The target was a bacterial peptidyl-prolyl cis-trans isomerase, a type of enzyme that helps proteins fold by rotating the peptide bond preceding proline. The site combined an aromatic pocket with neighboring loops and short helices, and the binder was a nanobody.

Target sequence: MPREVADDDYIQLSDGLKYYDFEIGTGDPVKNGDLVTVHYHGWLTDNTLFDSSHLRNSPFSFQIGNGRVIEGWELGILGMRSGGQRQLAIPPDLAYGNRGQGRIPPNATPIFEVTLLSID

Starting nanobody: QVQLVESGGGVVQAGGSLRLSCAASGSTSNIHFMAWYRQAPGNVRRLVAAIFRGSGYTNYEDSVRGRFTISRDNAENTVSLQMNSLKPEDTAIYYCNVKERKGSPPDIPESWGQGTQVTVSS

The two are predicted to dock like this:
């Protein structure tokens, strides 16, 4: 289940995206075009785990800005530093929309915890 | 399936302008990312500009920032690239790309256009 974050502790970004840093990390911040490697968990607001790179024992790598991930990740991972740990609360318009997808119901606000392992 | 039709390429003098257009048709309801990539001879295809459907967030390659503007027409599933102050190094085949939201990060379907040549002469 996701770590508890008080609503007042979230940093609010545009379009309803919210984040909180458990660990800031070190080095240069993630910028557009960077190839990043993360571990993550994804939960629904009822604490149902719907995805985890940890359960697959396989970190996930992608390039920022290429549309390979949901918009909330594209926007929410910018500015993280290596070793950082961030919780993202992602509104449906930046996640899986009003249709949902698989185990993710319509209009869900997924909660992700993302650990940035490296920037390459 | 999404089909993409590109237009607007051609030959232009350095300092000139071109506007590329890409119309998406077919099963377009899940498109979340629309973009232009380019490929110069001997190089890999690289992102030039992108626009996200939900937030409207735009993303540009550093070398085109301030000169190129990506925009979309909500009603027609059309993405355009206004290219101003063109330089010879902008010469490339430009490809339209869309990505659909589907599942978690590793499985995002994408479609490509056939490409349109842009040639900037000095």
């Amino acid at each position: 289940m996701p770590r508890e974050v008080a609503d007042d502790d979230y940093i609010q970004l545009s379009d309803g995206l919210k984040y909180y840093d458990f660990e800031i990390g070190t080095g240069d911040p993630v910028k557009n075009g960077d190839l990043v490697t993360v571990h993550y968990h994804g939960w629904l607001t009822d604490n149902t785990l719907f995805d985890s790179s940890h359960l697959r024992n396989s970190p996930f790598s992608f390039q920022i800005g290429n549309g390979r991930v949901i918009e909330g990740w594209e926007l929410g991972i910018l500015g993280m530093r290596s070793g950082g740990q961030r919780q993202l609360a992602i509104p449906p318009d930046l996640a899986y929309g009003n249709r949902g997808q698989g185990r993710i119901p319509p209009n869900a606000t997924p909660i992700f915890e993302v650990t940035l392992l490296s920037i390459d | 399936q999404v089909q993409l039709v590109e237009s607007g390429g051609g030959v232009v003098q350095a300092g000139g302008s071109l506007r590329l257009s890409c119309a998406a048709s077919g099963s377009t309801s899940n498109i979340h990312f629309m973009a232009w990539y380019r490929q110069a001879p001997g190089n890999v295809r690289r992102l030039v500009a992108a626009i996200f459907r939900g937030s409207g967030y735009t993303n540009y390659e550093d070398s085109v920032r301030g000169r190129f503007t990506i925009s979309r027409d909500n009603a027609e599933n059309t993405v355009s690239l206004q290219m101003n102050s063109l330089k010879p190094e902008d010469t490339a085949i430009y490809y339209c790309n869309v990505k659909e939201r589907k599942g978690s990060p590793p499985d995002i379907p994408e479609s490509w256009g056939q490409g349109t040549q842009v040639t900037v002469s000095s």

Residues are numbered sequentially along each chain, without an antibody numbering scheme. Every structure and outcome here came from computation, not from a binding experiment. Each round was built on, and compared with, the best design up to that point, called the working design.

## Round 1: Gly54Val and Lys102Arg

The nanobody changes Gly54Val in CDR2 and Lys102Arg in CDR3 were together predicted to stabilize the complex. Gly54 had made a backbone hydrogen bond to the target's Glu71, whereas valine packed against the target's Asp93 and Leu94, plausibly covering surface that glycine could not. Lys102 had only grazed the target's Gln101, and arginine sat near the like charge of the target's Arg99, which offered no obvious benefit. Both changes were kept, though their contributions could not be separated.

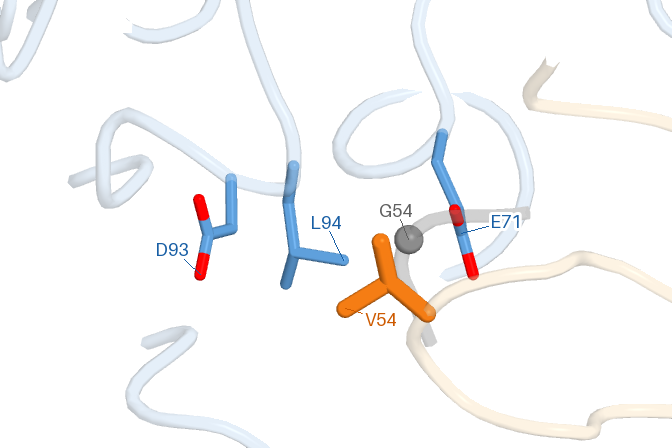
Gly54Val beside the target's Glu71, Asp93 and Leu94, with the old side chain in gray, the new one in orange and target residues in blue. Only one of the repeated predictions is pictured each time, with dashes for its possible hydrogen bonds; the text counts only contacts that most of the models share.

## Round 2: Pro106Val

Pro106Val, in CDR3, was predicted to boost binding. Proline had no consistent contact in the working design, but valine settled against the target's Tyr40, Phe60 and Trp73. A branched, nonpolar side chain probably suited these aromatic walls. Elsewhere, the nanobody's Asn30 gained a hydrogen bond to the target's Gln101, and its Val54 gained a backbone bond to Glu71. The change was carried forward.

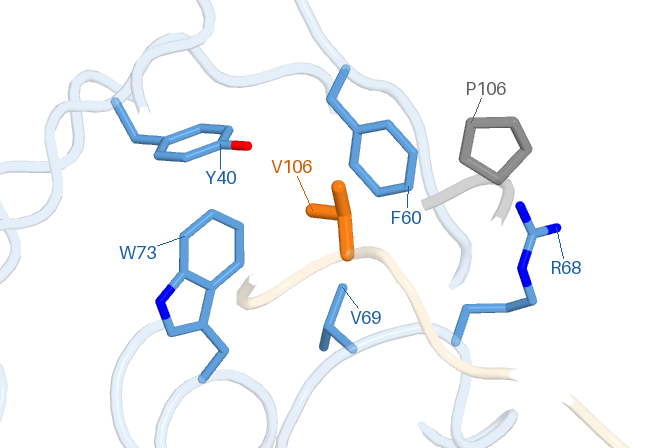
Pro106Val near the target's Tyr40, Phe60 and Trp73, with the old binder laid onto the new pose.

## Round 3: Phe33Tyr

With Phe33Tyr in CDR1, the prediction was for diminished binding. Tyrosine preserved the ring's packing on the target's Asn66 and Gly67 and added a hydrogen bond to the Asn66 backbone. The contacts did not explain the loss, though a hydroxyl must shed water to enter an interface and may not repay that cost. Phenylalanine stayed.

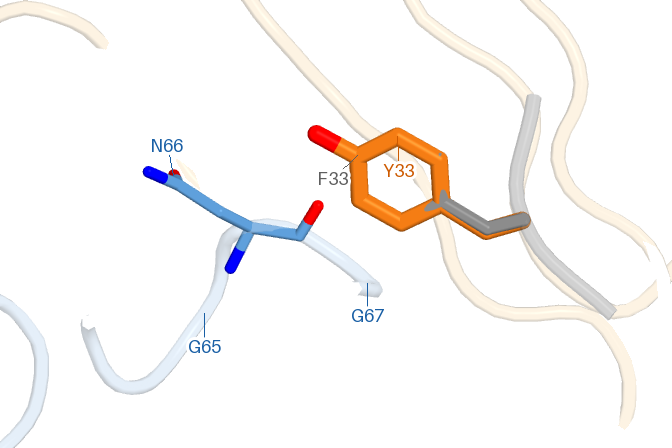
Phe33Tyr beside the target's Gly65, Asn66 and Gly67.

## Round 4: Phe52Tyr and Ser104Gly

Pairing Phe52Tyr in CDR2 with Ser104Gly in CDR3 was predicted to destabilize the complex greatly. Phe52 had lain across the target's Gly65, Gly67, Glu71 and Glu74. Tyrosine hydrogen-bonded to Glu74 but left both glycines. Meanwhile, position 104 lost its backbone hydrogen bond to the target's Tyr96. Either loss could have mattered, and the pair was dropped.

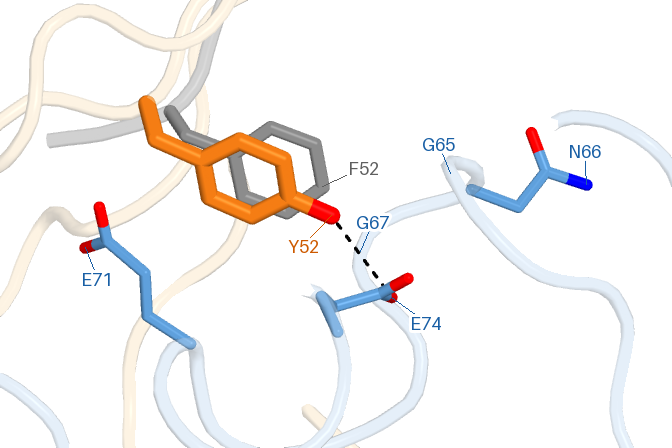
Phe52Tyr with the target's Gly65, Gly67, Glu71 and Glu74.

## Round 5: Ser104Tyr

Ser104Tyr was predicted to diminish binding. The large ring only brushed the target's Tyr40, Asp51, Ile70 and Tyr96, and the backbone bond to Tyr96 disappeared. Next door, the nanobody's Pro105 lost its packing on Asp51 and its backbone bond to Ile70. The bulk seemed to unseat the loop, so serine remained.

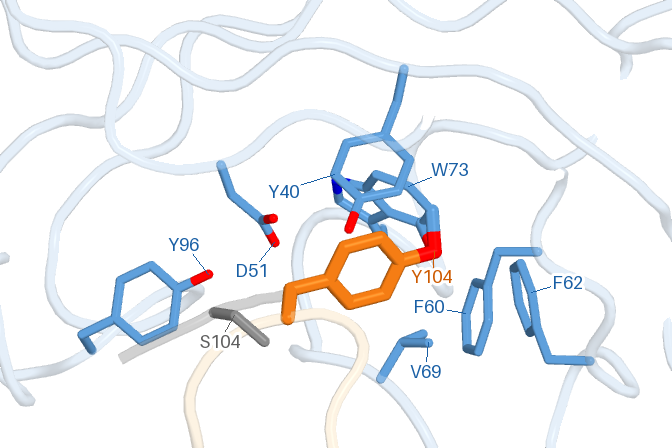
Ser104Tyr near the target's Tyr40, Asp51 and Tyr96.

## Round 6: Pro105Tyr

A large predicted destabilization followed Pro105Tyr in CDR3. Proline had nestled among the target's Tyr40, Asp51, Ile70, Trp73 and Phe112, its backbone bonded to that of Ile70. Tyrosine kept Asp51 but otherwise moved to the target's Phe50, Tyr96, Gln101 and Ile104. New interactions, including a salt bridge from the nanobody's Asp107 to the target's Arg68, apparently could not replace a compact ring seated in the pocket. Proline was retained.

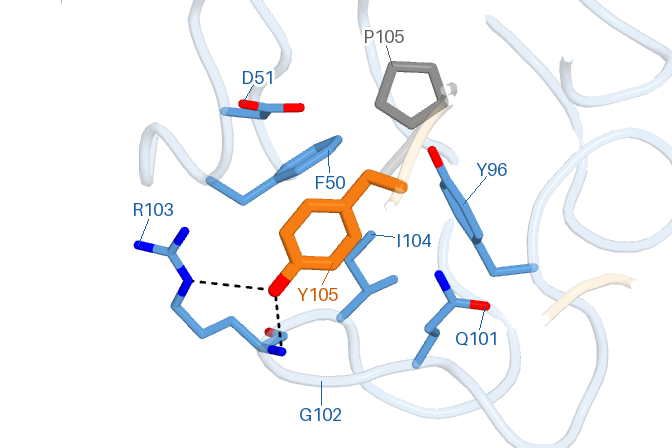
Pro105Tyr with the target's Phe50, Asp51, Tyr96, Gln101 and Ile104.

## Round 7: Tyr57Leu

Tyr57Leu, in CDR2, was predicted to stabilize the complex. Tyrosine had made only glancing contact with the target's Asn32, and leucine made similarly faint contact with the target's Leu75. A smaller, nonpolar side chain may have suited this edge, but the contacts gave little explanation. Leucine joined the working design.

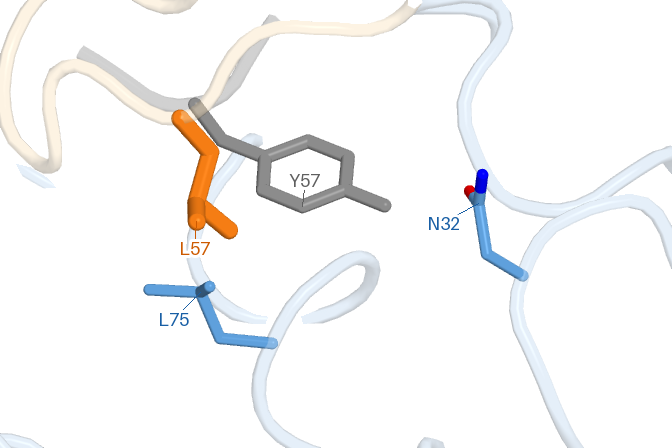
Tyr57Leu near the target's Asn32 and Leu75.

## Round 8: Gly103Ala, Ser104Gly and Ile108Val

Three CDR3 changes, Gly103Ala, Ser104Gly and Ile108Val, were predicted to diminish binding sharply. Where Gly103 had only skimmed the surface, alanine packed on the target's Gln101 and bonded to it through the backbone. Gly104 kept the backbone bond to Tyr96 this time. Ile108 had covered the target's Arg68, Val69 and Ile70, while the shorter valine reached only Arg68. The nanobody's Asn30 and Asn59 also lost hydrogen bonds. No single change could be blamed, and none was kept.

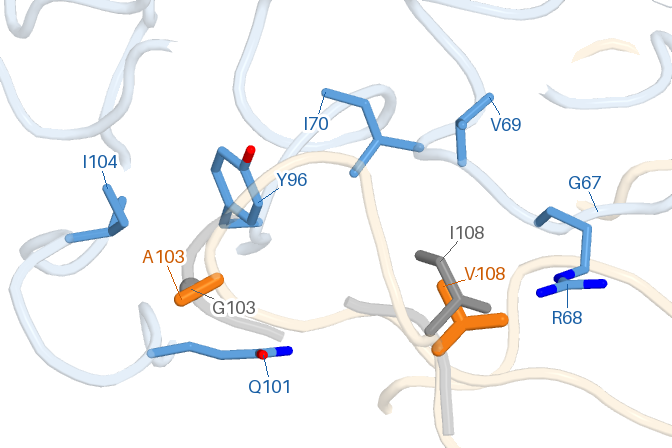
Ile108Val and Gly103Ala with the target's Arg68, Val69, Ile70 and Gln101.

## Round 9: Ser104Gly

On its own, Ser104Gly was predicted to destabilize the complex greatly. The backbone bond to the target's Tyr96 vanished, as did hydrogen bonds from the nanobody's Asn30 and His32. This change could therefore have accounted for much of the damage in rounds 4 and 8. Since the Tyr96 bond had survived in round 8, glycine's flexibility or the missing hydroxyl seemed a better general explanation than that one bond. Serine stayed.

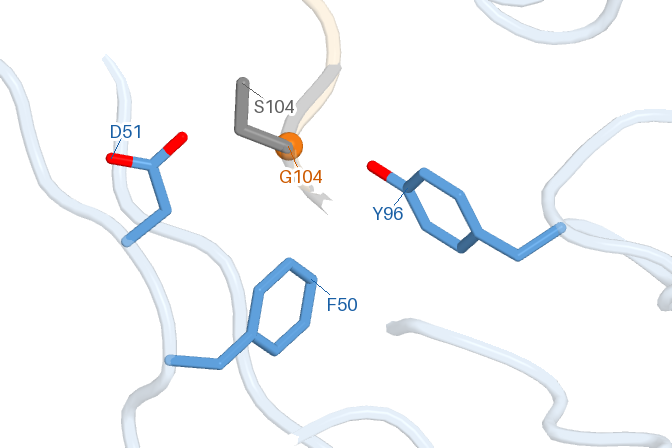
Ser104Gly near the target's Phe50, Asp51 and Tyr96.

## Round 10: Gly56Arg, Lys99His and Ile108Glu

Predicted binding diminished steeply with Gly56Arg in CDR2 plus Lys99His and Ile108Glu in CDR3. Arginine, like glycine before it, hardly reached the target's Glu71. Histidine kept lysine's packing on the target's Gly67, adding a bond to its backbone and contact with Arg68. Glutamate gave up isoleucine's packing and only grazed Arg68, despite their opposite charges. Lost nonpolar contact and the removal of lysine were both plausible causes, and all three changes were discarded.

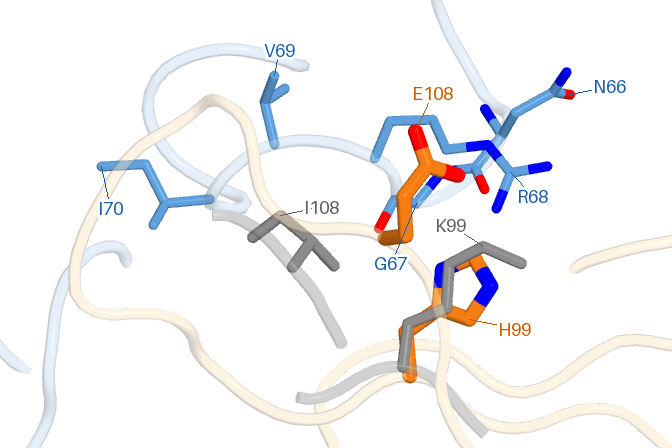
Lys99His and Ile108Glu along the target's Gly67, Arg68, Val69 and Ile70.

## Round 11: Asn30Gly and Ser104Gly

Asn30Gly in CDR1, combined with Ser104Gly, was predicted to destabilize the complex markedly. Position 30 lost its hydrogen bond to the target's Gln101, and position 104 lost its bond to Tyr96. The nanobody's Val106 also slipped off the target's Trp73. Because Ser104Gly alone had been so costly, this said little about Asn30. The working design stood.

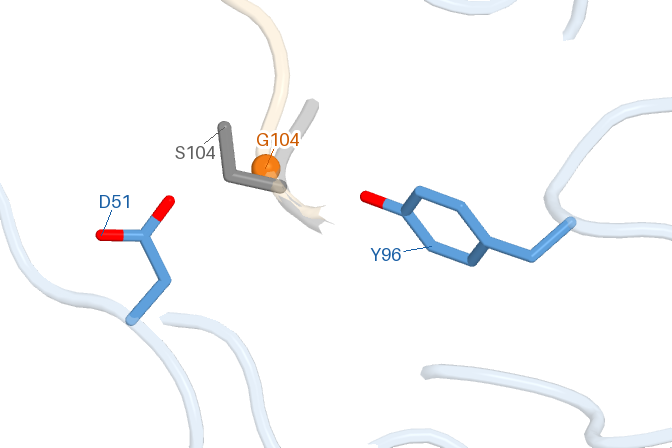
Ser104Gly beside the target's Asp51 and Tyr96.

## Round 12: Gly103Ala

Gly103Ala by itself was predicted to diminish binding. Alanine again replaced glycine's faint contacts with packing and a backbone bond to the target's Gln101, but the neighboring Ser104 lost its bond to Tyr96. In this setting, the methyl group may have nudged the loop into a poorer fit. The change was set aside.

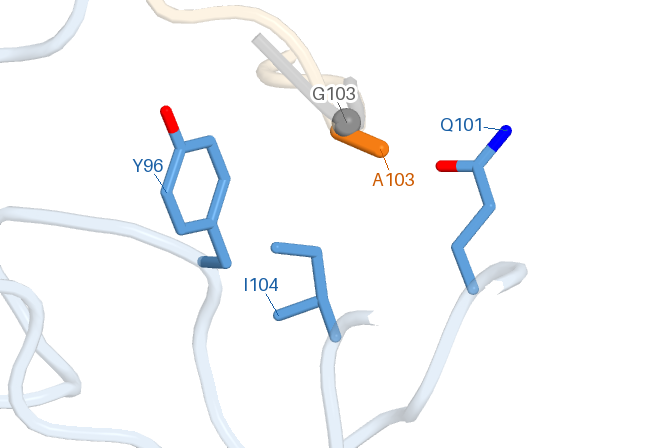
Gly103Ala near the target's Tyr96, Gln101 and Ile104.

## Round 13: Asn30Gly

Tested alone, Asn30Gly was predicted to destabilize the complex. Asparagine's hydrogen bond to the target's Gln101 disappeared, and glycine made no lasting contact in its place. That suggested a useful role for this polar link, and asparagine was retained.

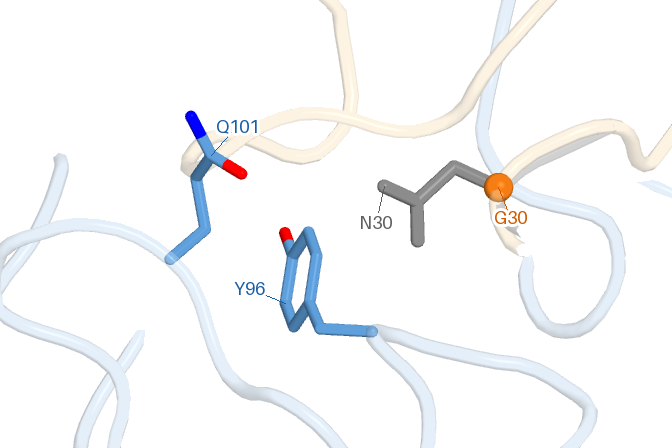
Asn30Gly near the target's Tyr96 and Gln101.

## Round 14: Lys99Gln

For the nanobody's Lys99Gln, the prediction was greatly diminished binding. Glutamine kept the packing on the target's Gly67 and added hydrogen bonds to Arg68 and the Asn66 backbone, so the contacts did not explain the result. Lysine's positive charge may have mattered on this acidic target, an idea also consistent with round 10. Lysine stayed.

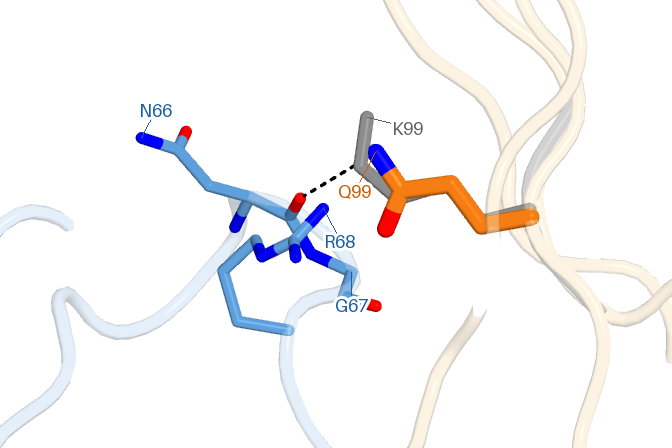
Lys99Gln beside the target's Asn66, Gly67 and Arg68.

## Round 15: Gly103Ala, Ile108Val and Pro109Glu

Together, the CDR3 changes Gly103Ala, Ile108Val and Pro109Glu were predicted to boost binding. Alanine packed on the target's Gln101, and valine held Arg68 and Val69 while giving up Ile70. Neither proline nor glutamate at 109 made steady contact. Elsewhere, the nanobody's His32, Lys99 and Arg101 gained hydrogen bonds involving the target's Val69, Asn66 and Gln101, respectively. Unlike round 8, this combination kept Ser104 and replaced Pro109, which may have let the loop settle differently. No one change could take the credit, and all three were kept.

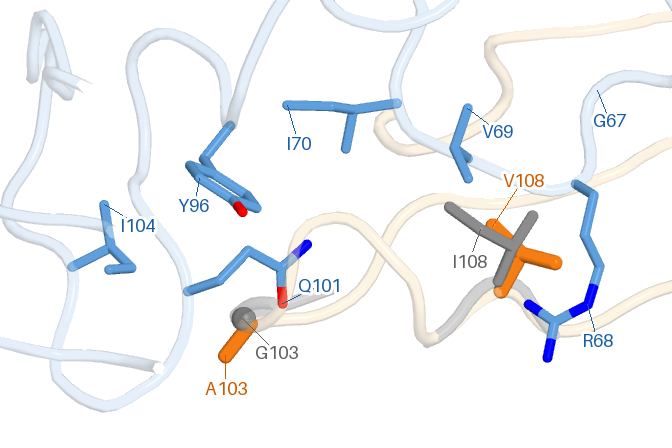
Ile108Val and Gly103Ala with the target's Arg68, Val69, Ile70 and Gln101.

## The overall best design

Round 15 gave the best design, carrying Gly54Val, Tyr57Leu, Lys102Arg, Gly103Ala, Pro106Val, Ile108Val and Pro109Glu. It was predicted to bind far better than the starting nanobody, with a confidently modelled interface.

Final nanobody: QVQLVESGGGVVQAGGSLRLSCAASGSTSNIHFMAWYRQAPGNVRRLVAAIFRVSGLTNYEDSVRGRFTISRDNAENTVSLQMNSLKPEDTAIYYCNVKERRASPVDVEESWGQGTQVTVSS

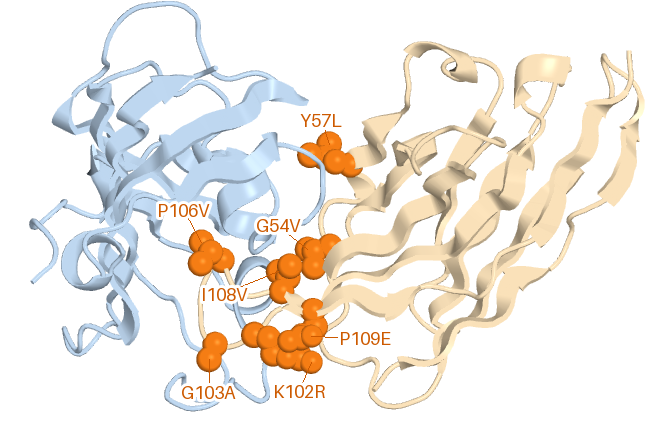
The whole final complex, with the target in pale blue, the binder in pale orange and side chains that differ from the start as orange spheres.

## What this target wanted

Above all, the predictions favored compact, nonpolar side chains in the target's aromatic pocket: the nanobody's Pro105 against Tyr40, Trp73 and Phe112, and its Val106 against Tyr40, Phe60 and Trp73. Beside them they favored the small, polar Ser104, which in the final model hydrogen-bonded to the target's Asp51.

Along the target's loop from Gly65 to Ile70, the preferred designs had phenylalanine at nanobody positions 33 and 52, lysine at 99 and a branched, nonpolar residue at 108. In CDR2, they carried Val54 against the target's Asp93 and Leu94, and Leu57 by Leu75. Polar links completed the interface, notably from the nanobody's Asn30 to Gln101 and from its Ser55, never varied, to Glu71.

The predictions argued against glycine at 30 or 104, tyrosine at 33, 104 or 105, and glutamine at 99, while alanine at 103 was favored only in combination. Extra hydrogen bonds alone were a poor guide, and keeping CDR3 seated in the pocket appeared to matter more.